Replacements in an antibody Fv modelled against an N-acetyltransferase domain

The target is an N-acetyltransferase domain-containing protein from a bilaterian animal. The site is a patch of strands and adjoining loops, with aromatic side chains lying among acidic ones. Every structure and outcome here comes from computation, and none has been tested at the bench.

Target sequence: MYQDCIVTECLQYPDFTCVVLYKKLIIGFGILVPDIGFEESYISFFLIRPEWRKAGIGTFMLYHLIQTSMGKDVTLHVSATNPALILYQKFGFKIEQFVQDFYDKYMTTGAKESRHALFLRLSR

Starting Fv: VH: QVQLQQSGAELMKPGASVKISCKATGYIFRYSTMEWVKQRPGHGLEWIGEIYPLYDTIHYNEKFKGKATFTADKSSNTAYMQLSSLTSEDSAVYYCARVSLTRPGLMDYWGQGTSVTVSS VL: DIKMTQSPSSMYASLGERVTITCKASQDIDDHLNWFQQKPGKSPKTLIYRTSNLLDGVPSRFSGSGSGQDYSLTISSLEYEDMGIYYCLQYYTTLQTFGSGTKLEIK

In silico complex, binder last:
């Protein structure tokens, strides 16, 4: 339902890999950035409006971002208190290391978040 | 290929300020942290701090607060470090190094270094 | 602040000898430790990431190990090109700290 209508908006915003729209309202977006040095990818943003988080949109966005990595490893930072950690772990992301004071202006969910991050890797 | 090209050597007088540049090519500059490192002759390496160019998020080593100031120009893919109120203790080689986007804490590419000499 | 105690400060070793350099952190750093090599006249080069992971292009004679507060870099069979200064770095805290360095020379 969401996939066919939503993904086409990524072309209007070259810094966005995935934009999720509902009636022209942006309700989620994600950015996957390649790291040329290691031929791996990094999810720099993965955001869903709080009122839309229960609709399975996160699963569709994450699947799309992972497919965009073209079979290379996908990495990201997340707070241990962020509910999205469970979603990432369901996709097979594993906690690789702790990163102190990573949090700045980065927001991933509506839940209260630690200023520290867990660094996750999906090995492909 | 990733390259960090630093500005040339500087001969400075005490009390002056100097601005060192680090121009990045071969990767998406705004998404990778840039580290700054000091090496005085015979004193090894010392971490000065870092800047995330996308948001200009800066962390300084407390020892260098007030001494070092970081900026980043995303349009020219260049990081800058300014050193103020120079003294002989500031005579050193200064390096920039980028942090890998997918391996946190990994300084995987280094600039060639910029020598700063503060004359008496 | 995490203090990194690196030893020895300098050493002489023969070609083919096994060389071990150590770093001790003042607190548990949960494997957040990198090793660097600096050859004369050159910029530092990262050899090992997160305790034991060799970077591409680093010879297999280099290895890293350790946990908690205690970490080691080992060169299994010293070669002439391995001369230089070796540094550890902890990056567990926002304030990153280098060890004082180990100068390695061939006798």
């Amino acid at each position: 339902m969401y996939q066919d209508c939503i993904v086409t908006e990524c072309l209007q915003y070259p810094d966005f890999t995935c934009v999720v729209l509902y009636k022209k309202l942006i309700i989620g977006f994600g950015i996957l950035v390649p790291d040329i040095g290691f031929e791996e990818s990094y999810i720099s943003f993965f955001l869903i409006r709080p009122e839309w988080r229960k609709a399975g949109i996160g699963t569709f966005m994450l699947y799309h971002l992972i497919q965009t990595s073209m079979g290379k490893d996908v990495t990201l930072h997340v707070s241990a208190t962020n509910p999205a950690l469970i979603l990432y772990q369901k996709f097979g992301f594993k906690i690789e290391q702790f990163v102190q004071d990573f949090y700045d202006k980065y927001m991933t969910t509506g839940a209260k978040e630690s200023r520290h991050a867990l660094f996750l890797r999906l090995s492909r | 290929q990733v390259q960090l090209q630093q500005s040339g050597a500087e001969l400075m007088k005490p009390g002056a300020s100097v601005k060192i540049s680090c121009k990045a090519t071969g990767y998406i500059f705004r998404y990778s942290t840039m580290e700054w490192v000091k090496q005085r002759p015979g004193h090894g390496l010392e971490w000065i701090g870092e800047i995330y160019p996308l948001y200009d998020t800066i962390h300084y080593n407390e020892k260098f607060k007030g001494k070092a100031t970081f900026t980043a120009d995303k349009s020219s893919n260049t990081a800058y470090m300014q050193l103020s109120s120079l003294t002989s203790e500031d005579s050193a080689v200064y390096y920039c190094a980028r942090v890998s986007l997918t391996r946190p804490g990994l300084m995987d590419y280094w600039g060639q270094g910029t020598s700063v000499t503060v004359s008496s | 602040d995490i203090k990194m105690t690196q030893s020895p400060s300098s050493m002489y070793a023969s070609l083919g000898e096994r060389v071990t350099i150590t770093c001790k952190a003042s607190q548990d750093i949960d494997d957040h430790l990198n090793w660097f090599q600096q050859k004369p006249g050159k910029s530092p080069k990262t050899l090992i990431y997160r305790t034991s992971n060799l970077l591409d292009g680093v010879p297999s004679r280099f290895s890293g190990s350790g946990s908690g507060q205690d970490y080691s870099l080992t060169i299994s069979s010293l070669e002439y090109e391995d001369m230089g200064i070796y540094y550890c770095l902890q990056y567990y805290t926002t304030l990153q700290t280098f060890g004082s360095g180990t100068k390695l020379e061939i006798k």

Heavy- and light-chain residues carry the prefixes H: and L:, and target residues have none. Numbering runs sequentially along each chain, without an antibody scheme. At the outset, CDR-H3 lies against Asp35, Phe38, Glu40 and Tyr42, while the light chain meets Glu96 and Gln97. Each mutant is compared with the parent sequence, meaning the best design up to that point.

1. Mutant H:S100Y has a predicted affinity similar to that of the parent sequence. In CDR-H3, H:Ser100 hydrogen-bonds to Asp35 and rests against Phe38. Tyrosine gives up the bond and lies across Gly37 and Phe38. The H:Arg98 salt bridge to Asp35 also goes, but CDR-H1 gains hydrogen bonds to Glu9 and Gln12. Gains and losses seem to cancel, and serine stays.

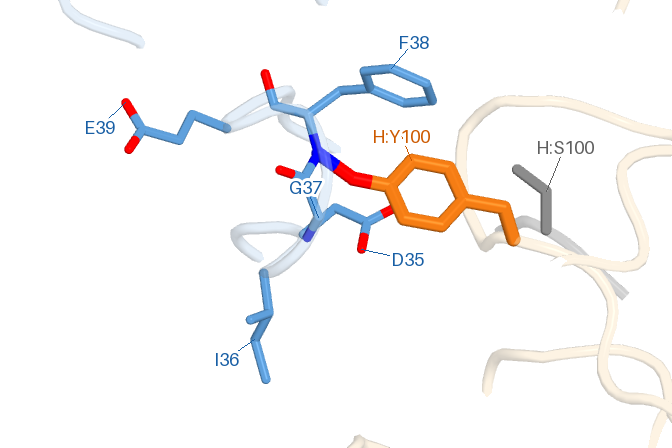
H:S100Y beside Asp35, Gly37 and Phe38, with the old side chain gray, the new one orange and target residues blue. Here and below, any dashes link polar atoms that lie close in one sampled model; some don't hold up in repeat predictions, and the text doesn't count them.

2. Against the same baseline, H:S100A raises predicted affinity. Alanine keeps the Phe38 contact and drops the Asp35 hydrogen bond, so that bond is evidently dispensable. A small nonpolar group may suit the neighboring ring better than either a hydroxyl or a bulky tyrosine. The replacement enters the parent sequence.

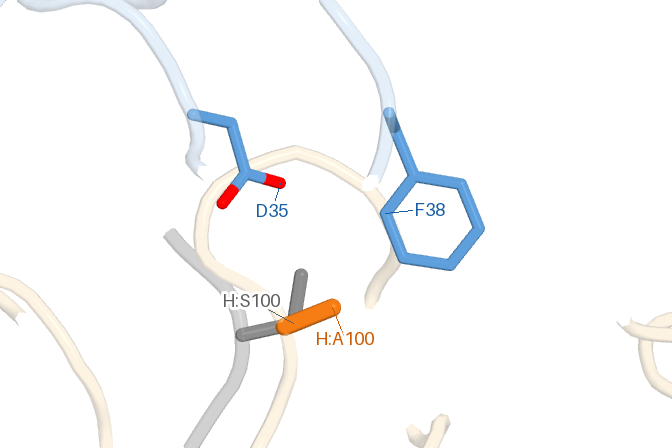
H:S100A with Asp35 and Phe38.

3. With H:P53L, recognition of the target is expected to improve. Neither residue at this CDR-H2 position makes a lasting target contact, but the Fv settles into a different pose. H:Tyr52 reaches Val99, H:Tyr31 reaches Ile36 and H:Leu101 reaches His77, while a few contacts, including the H:Arg98 salt bridge to Asp35, disappear. The benefit is presumably indirect, perhaps because removing proline lets the loop rearrange. Leucine is carried forward.

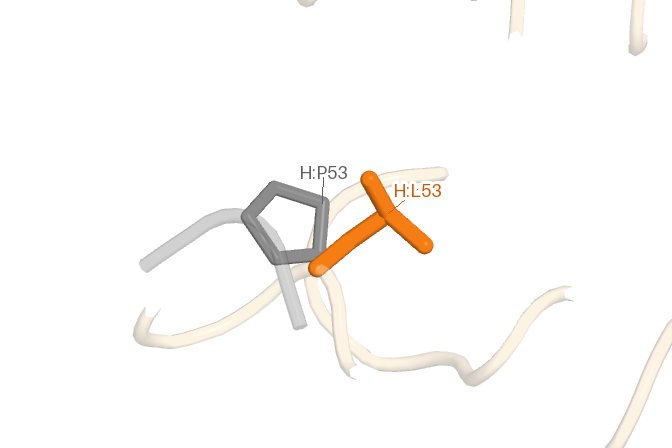
H:P53L, with no target residue near enough to be drawn.

4. For H:T102P, modelled binding is lower. In CDR-H3, H:Thr102 touches Ile36, Glu40, Tyr42 and Thr75, hydrogen-bonds to Glu40, and bonds through its backbone to Arg121. With proline the pose shifts, and the residue sits against Tyr42, His77 and Phe102, with a backbone bond to His77. These contacts apparently cannot make up for the lost polar pair, and threonine is retained.

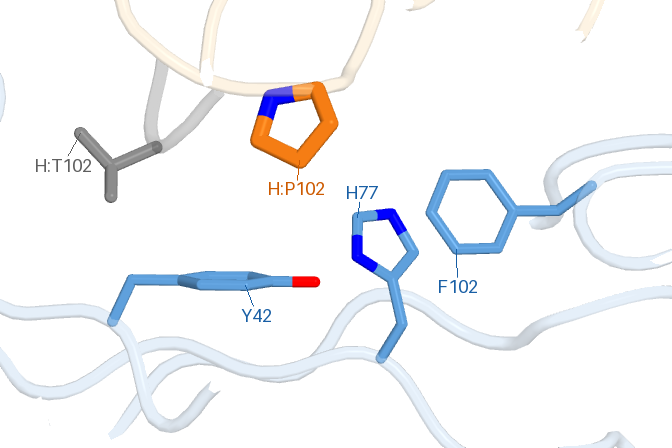
H:T102P with Tyr42, His77 and Phe102, the old binder superposed on the new pose.

5. Taking H:Y52N and H:A100P together, the predicted effect on binding is unfavorable. H:Tyr52 covers Val99 and Phe102, whereas asparagine only grazes Phe102. Proline keeps alanine's contact with Phe38. CDR-H2 also loses contacts with Lys105 and Tyr106, although CDR-H1 picks up Asp15. The missing aromatic ring is a plausible cause, but proline could equally strain CDR-H3, and the two effects cannot be separated. Neither replacement is kept.

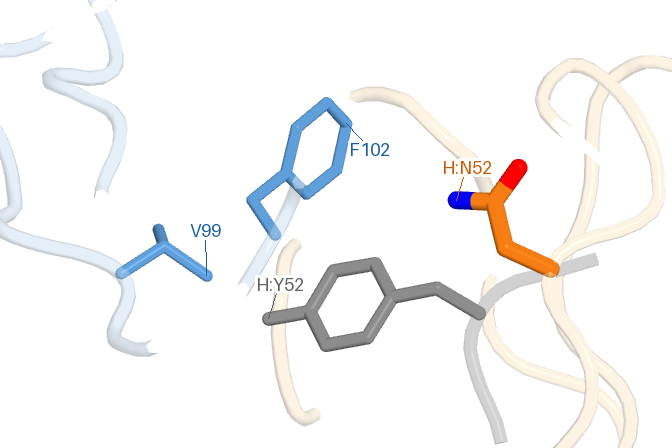
H:Y52N with Val99 and Phe102.

6. Once H:T102S is introduced, binding is expected to stay level with the parent sequence. Serine preserves the bonds to Glu40 and Arg121 and loses only the Tyr42 contact. Set beside the proline result, this suggests that the hydroxyl and an accommodating backbone matter more than the methyl group. The parent sequence stands.

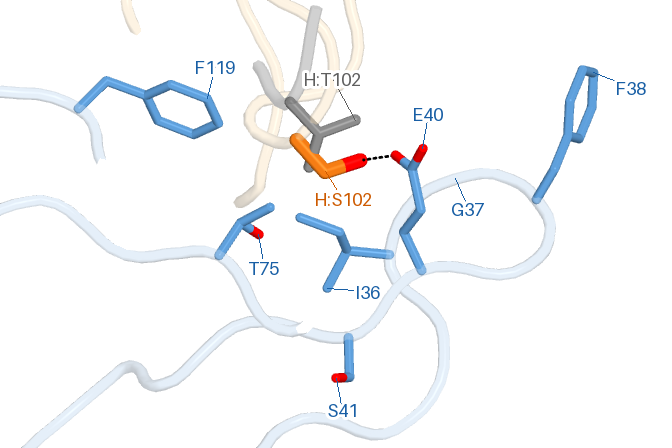
H:T102S among Ile36, Phe38, Glu40 and Thr75.

7. Mutant H:T57Y has lower predicted affinity. In CDR-H2, H:Thr57 both leans on Phe102 and hydrogen-bonds to its backbone. Tyrosine spans Phe102 and Tyr103 but forfeits that bond. The pose moves, pulling H:Tyr52 off Val99 and H:Tyr55 off Phe102, and new contacts elsewhere do not compensate. The ring is probably too large for this spot, and it is not adopted.

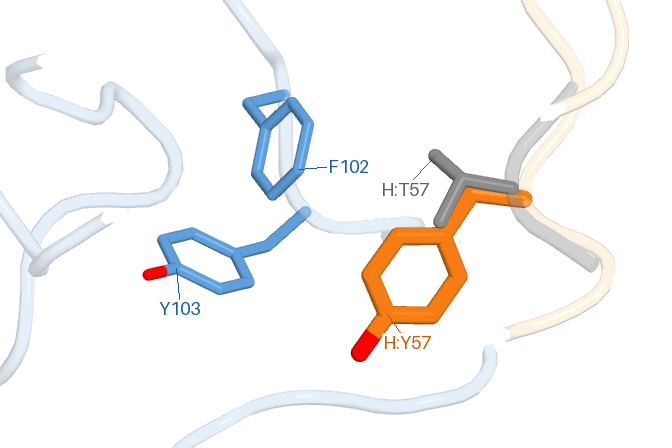
H:T57Y with Phe102 and Tyr103, the old binder superposed on the new pose.

8. Relative to the parent sequence, H:Y55F leaves predicted affinity at baseline. This CDR-H2 ring nestles among Phe102, Tyr103 and Tyr106, on a helical stretch of the target. Phenylalanine holds all three and adds Tyr2. The aromatic ring appears to do the work, with little help from the hydroxyl. Tyrosine remains in place.

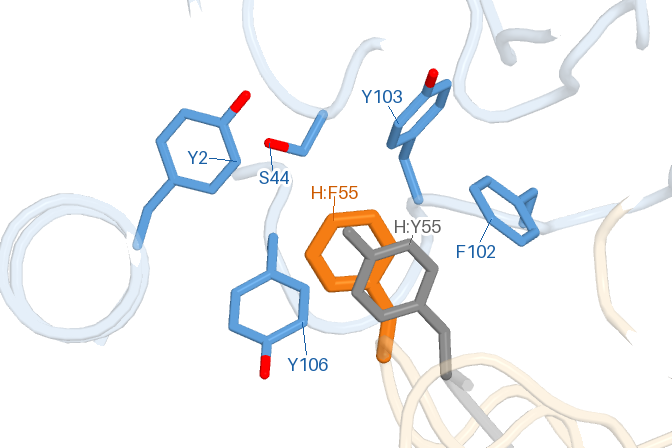
H:Y55F among Tyr2, Phe102, Tyr103 and Tyr106.

9. Should H:L101E be made, recognition is predicted to deteriorate sharply. H:Leu101 in CDR-H3 lies against Tyr42 and His77, and glutamate keeps only Tyr42. H:Tyr31 and H:Thr102 both come away from Ile36, though the latter gains a bond to Asp35. The likely cost is stripping water from a carboxylate with no salt-bridge partner, close to an already acidic loop. The mutant is discarded.

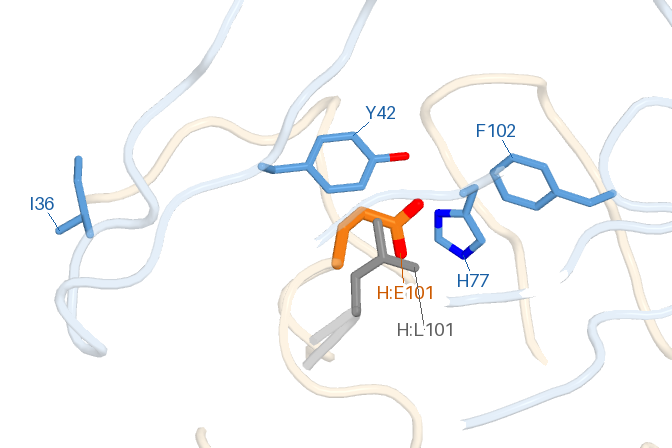
H:L101E with Ile36, Tyr42, His77 and Phe102.

10. For H:D56Q, computed binding holds steady. H:Asp56 in CDR-H2 meets Lys105 through a backbone hydrogen bond rather than a salt bridge. Glutamine hardly reaches the lysine, while CDR-H1 gains polar contacts with Glu9 and Gln12. The negative charge seems to count for little here, and the parent sequence is unchanged.

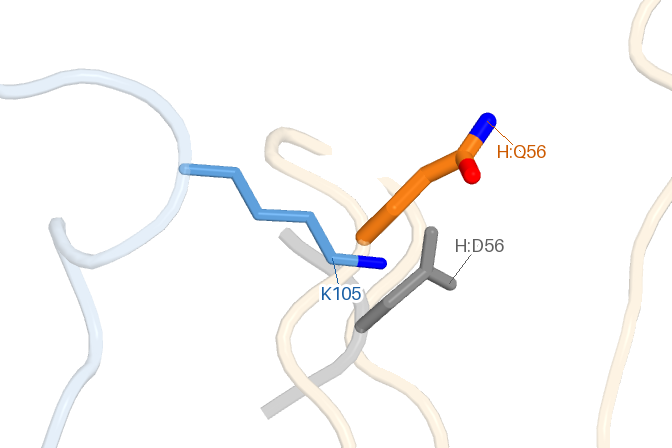
H:D56Q next to Lys105.

11. Looking at H:R103P, the predicted verdict on binding is strongly unfavorable. H:Arg103 in CDR-H3 lies along Phe38 and Glu40 and forms a salt bridge with the latter, despite the nearby positive charge of Arg121. Proline scarcely contacts any of them. The backbone bond from H:Thr102 to Arg121 and the bond from L:His32 to Gln97 also break. Lost charge pairing, lost packing and a distorted loop probably all contribute, so arginine stays.

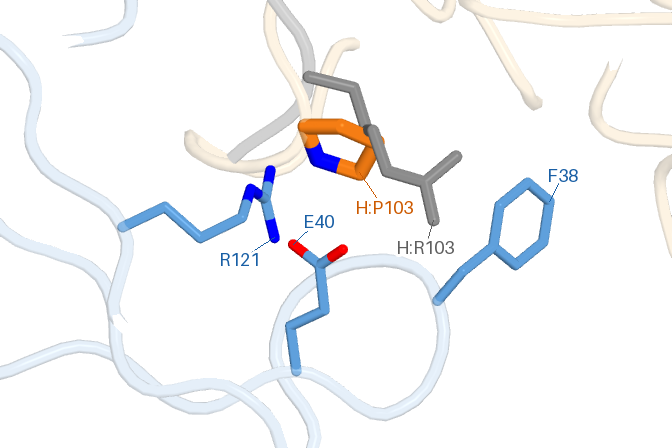
H:R103P with Phe38, Glu40 and Arg121.

12. With H:P104G in place, binding is expected to remain level. This CDR-H3 proline sits against Gln97 and Phe119, while glycine just brushes Gln97. A few other contacts go too, including the L:His32 bond to Gln97. The contacts do not explain why these losses cost so little. With nothing gained, proline is retained.

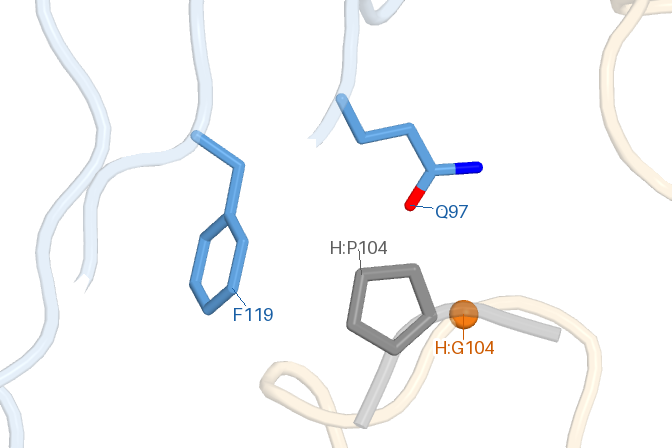
H:P104G with Gln97 and Phe119.

13. The double mutant L:H32K and L:Y91N has higher predicted affinity. In CDR-L1, lysine keeps histidine's hydrogen bond to the Glu96 backbone and trades a bond to Gln97 for packing against it. In CDR-L3, asparagine keeps the same backbone bond to Gln97 as tyrosine. So small a change in contacts hardly accounts for the gain. Positive charge near Glu96 might help, although no new salt bridge appears and neither replacement is tested alone. Both join the parent sequence.

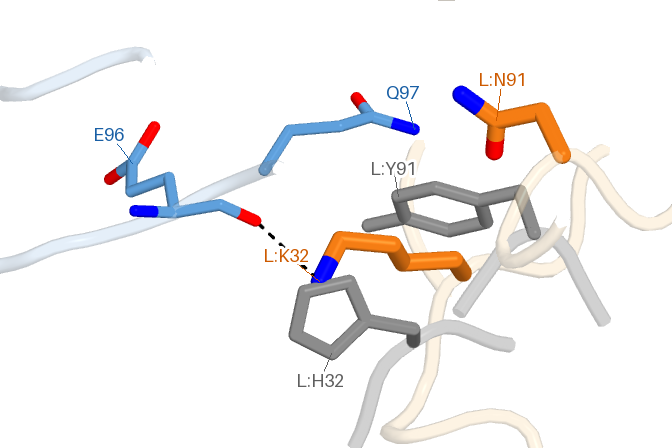
L:H32K and L:Y91N with Glu96 and Gln97.

14. Against this new baseline, H:Y31W with H:L101W lowers predicted affinity. In CDR-H1, tryptophan retains the contacts of H:Tyr31 with Val33, Ile36, Tyr42 and Ser44 and adds Tyr13, but loses the Glu9 hydrogen bond. H:Trp101 adds Phe102 to Tyr42 and His77. Meanwhile H:Leu54 leaves Tyr42, and L:Lys32 no longer packs against Gln97. Two large rings around Tyr42 may crowd the interface, though neither can be blamed individually. The pair is dropped.

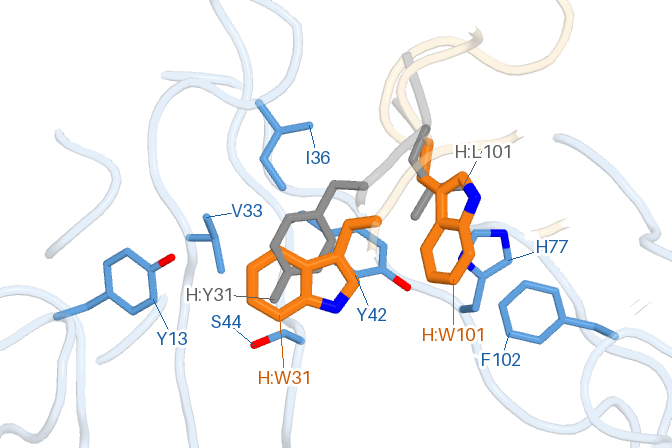
H:Y31W and H:L101W with Tyr13, Ile36, Tyr42, His77 and Phe102.

The best design overall is mutant 13, which carries H:P53L, H:S100A, L:H32K and L:Y91N. It is predicted to bind far better than the starting Fv, and its interface is modelled with confidence.

Final Fv: VH: QVQLQQSGAELMKPGASVKISCKATGYIFRYSTMEWVKQRPGHGLEWIGEIYLLYDTIHYNEKFKGKATFTADKSSNTAYMQLSSLTSEDSAVYYCARVALTRPGLMDYWGQGTSVTVSS VL: DIKMTQSPSSMYASLGERVTITCKASQDIDDKLNWFQQKPGKSPKTLIYRTSNLLDGVPSRFSGSGSGQDYSLTISSLEYEDMGIYYCLQNYTTLQTFGSGTKLEIK

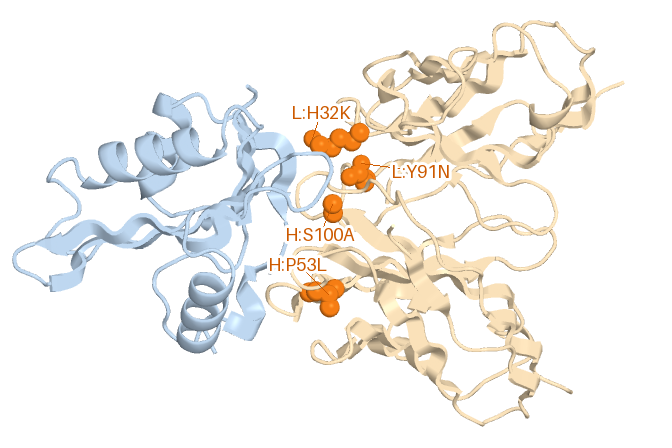
The final complex, with the target pale blue, the binder pale orange and side chains that differ from the start as orange spheres.

For this target, the predictions favor a CDR-H3 with a small nonpolar residue at H:100 beside Phe38 and leucine at H:101 against Tyr42 and His77. Next come a small hydroxyl side chain at H:102 and arginine at H:103, both engaging Glu40. In CDR-H2 they favor an aromatic ring at H:55, compact threonine at H:57 and probably tyrosine at H:52, all gathered around Phe102, with leucine at H:53 helping indirectly. H:Tyr31 links Glu9 to the surface around Tyr42, and L:Lys32 and L:Asn91 are preferred as a pair at Glu96 and Gln97. H:56 and H:104 look tolerant.

The predictions argue against an acid at H:101, proline at H:102 or H:103, a bulky ring at H:57, and tryptophans at both H:31 and H:101. Here, a larger side chain that touches more of the target is no assurance of better predicted binding.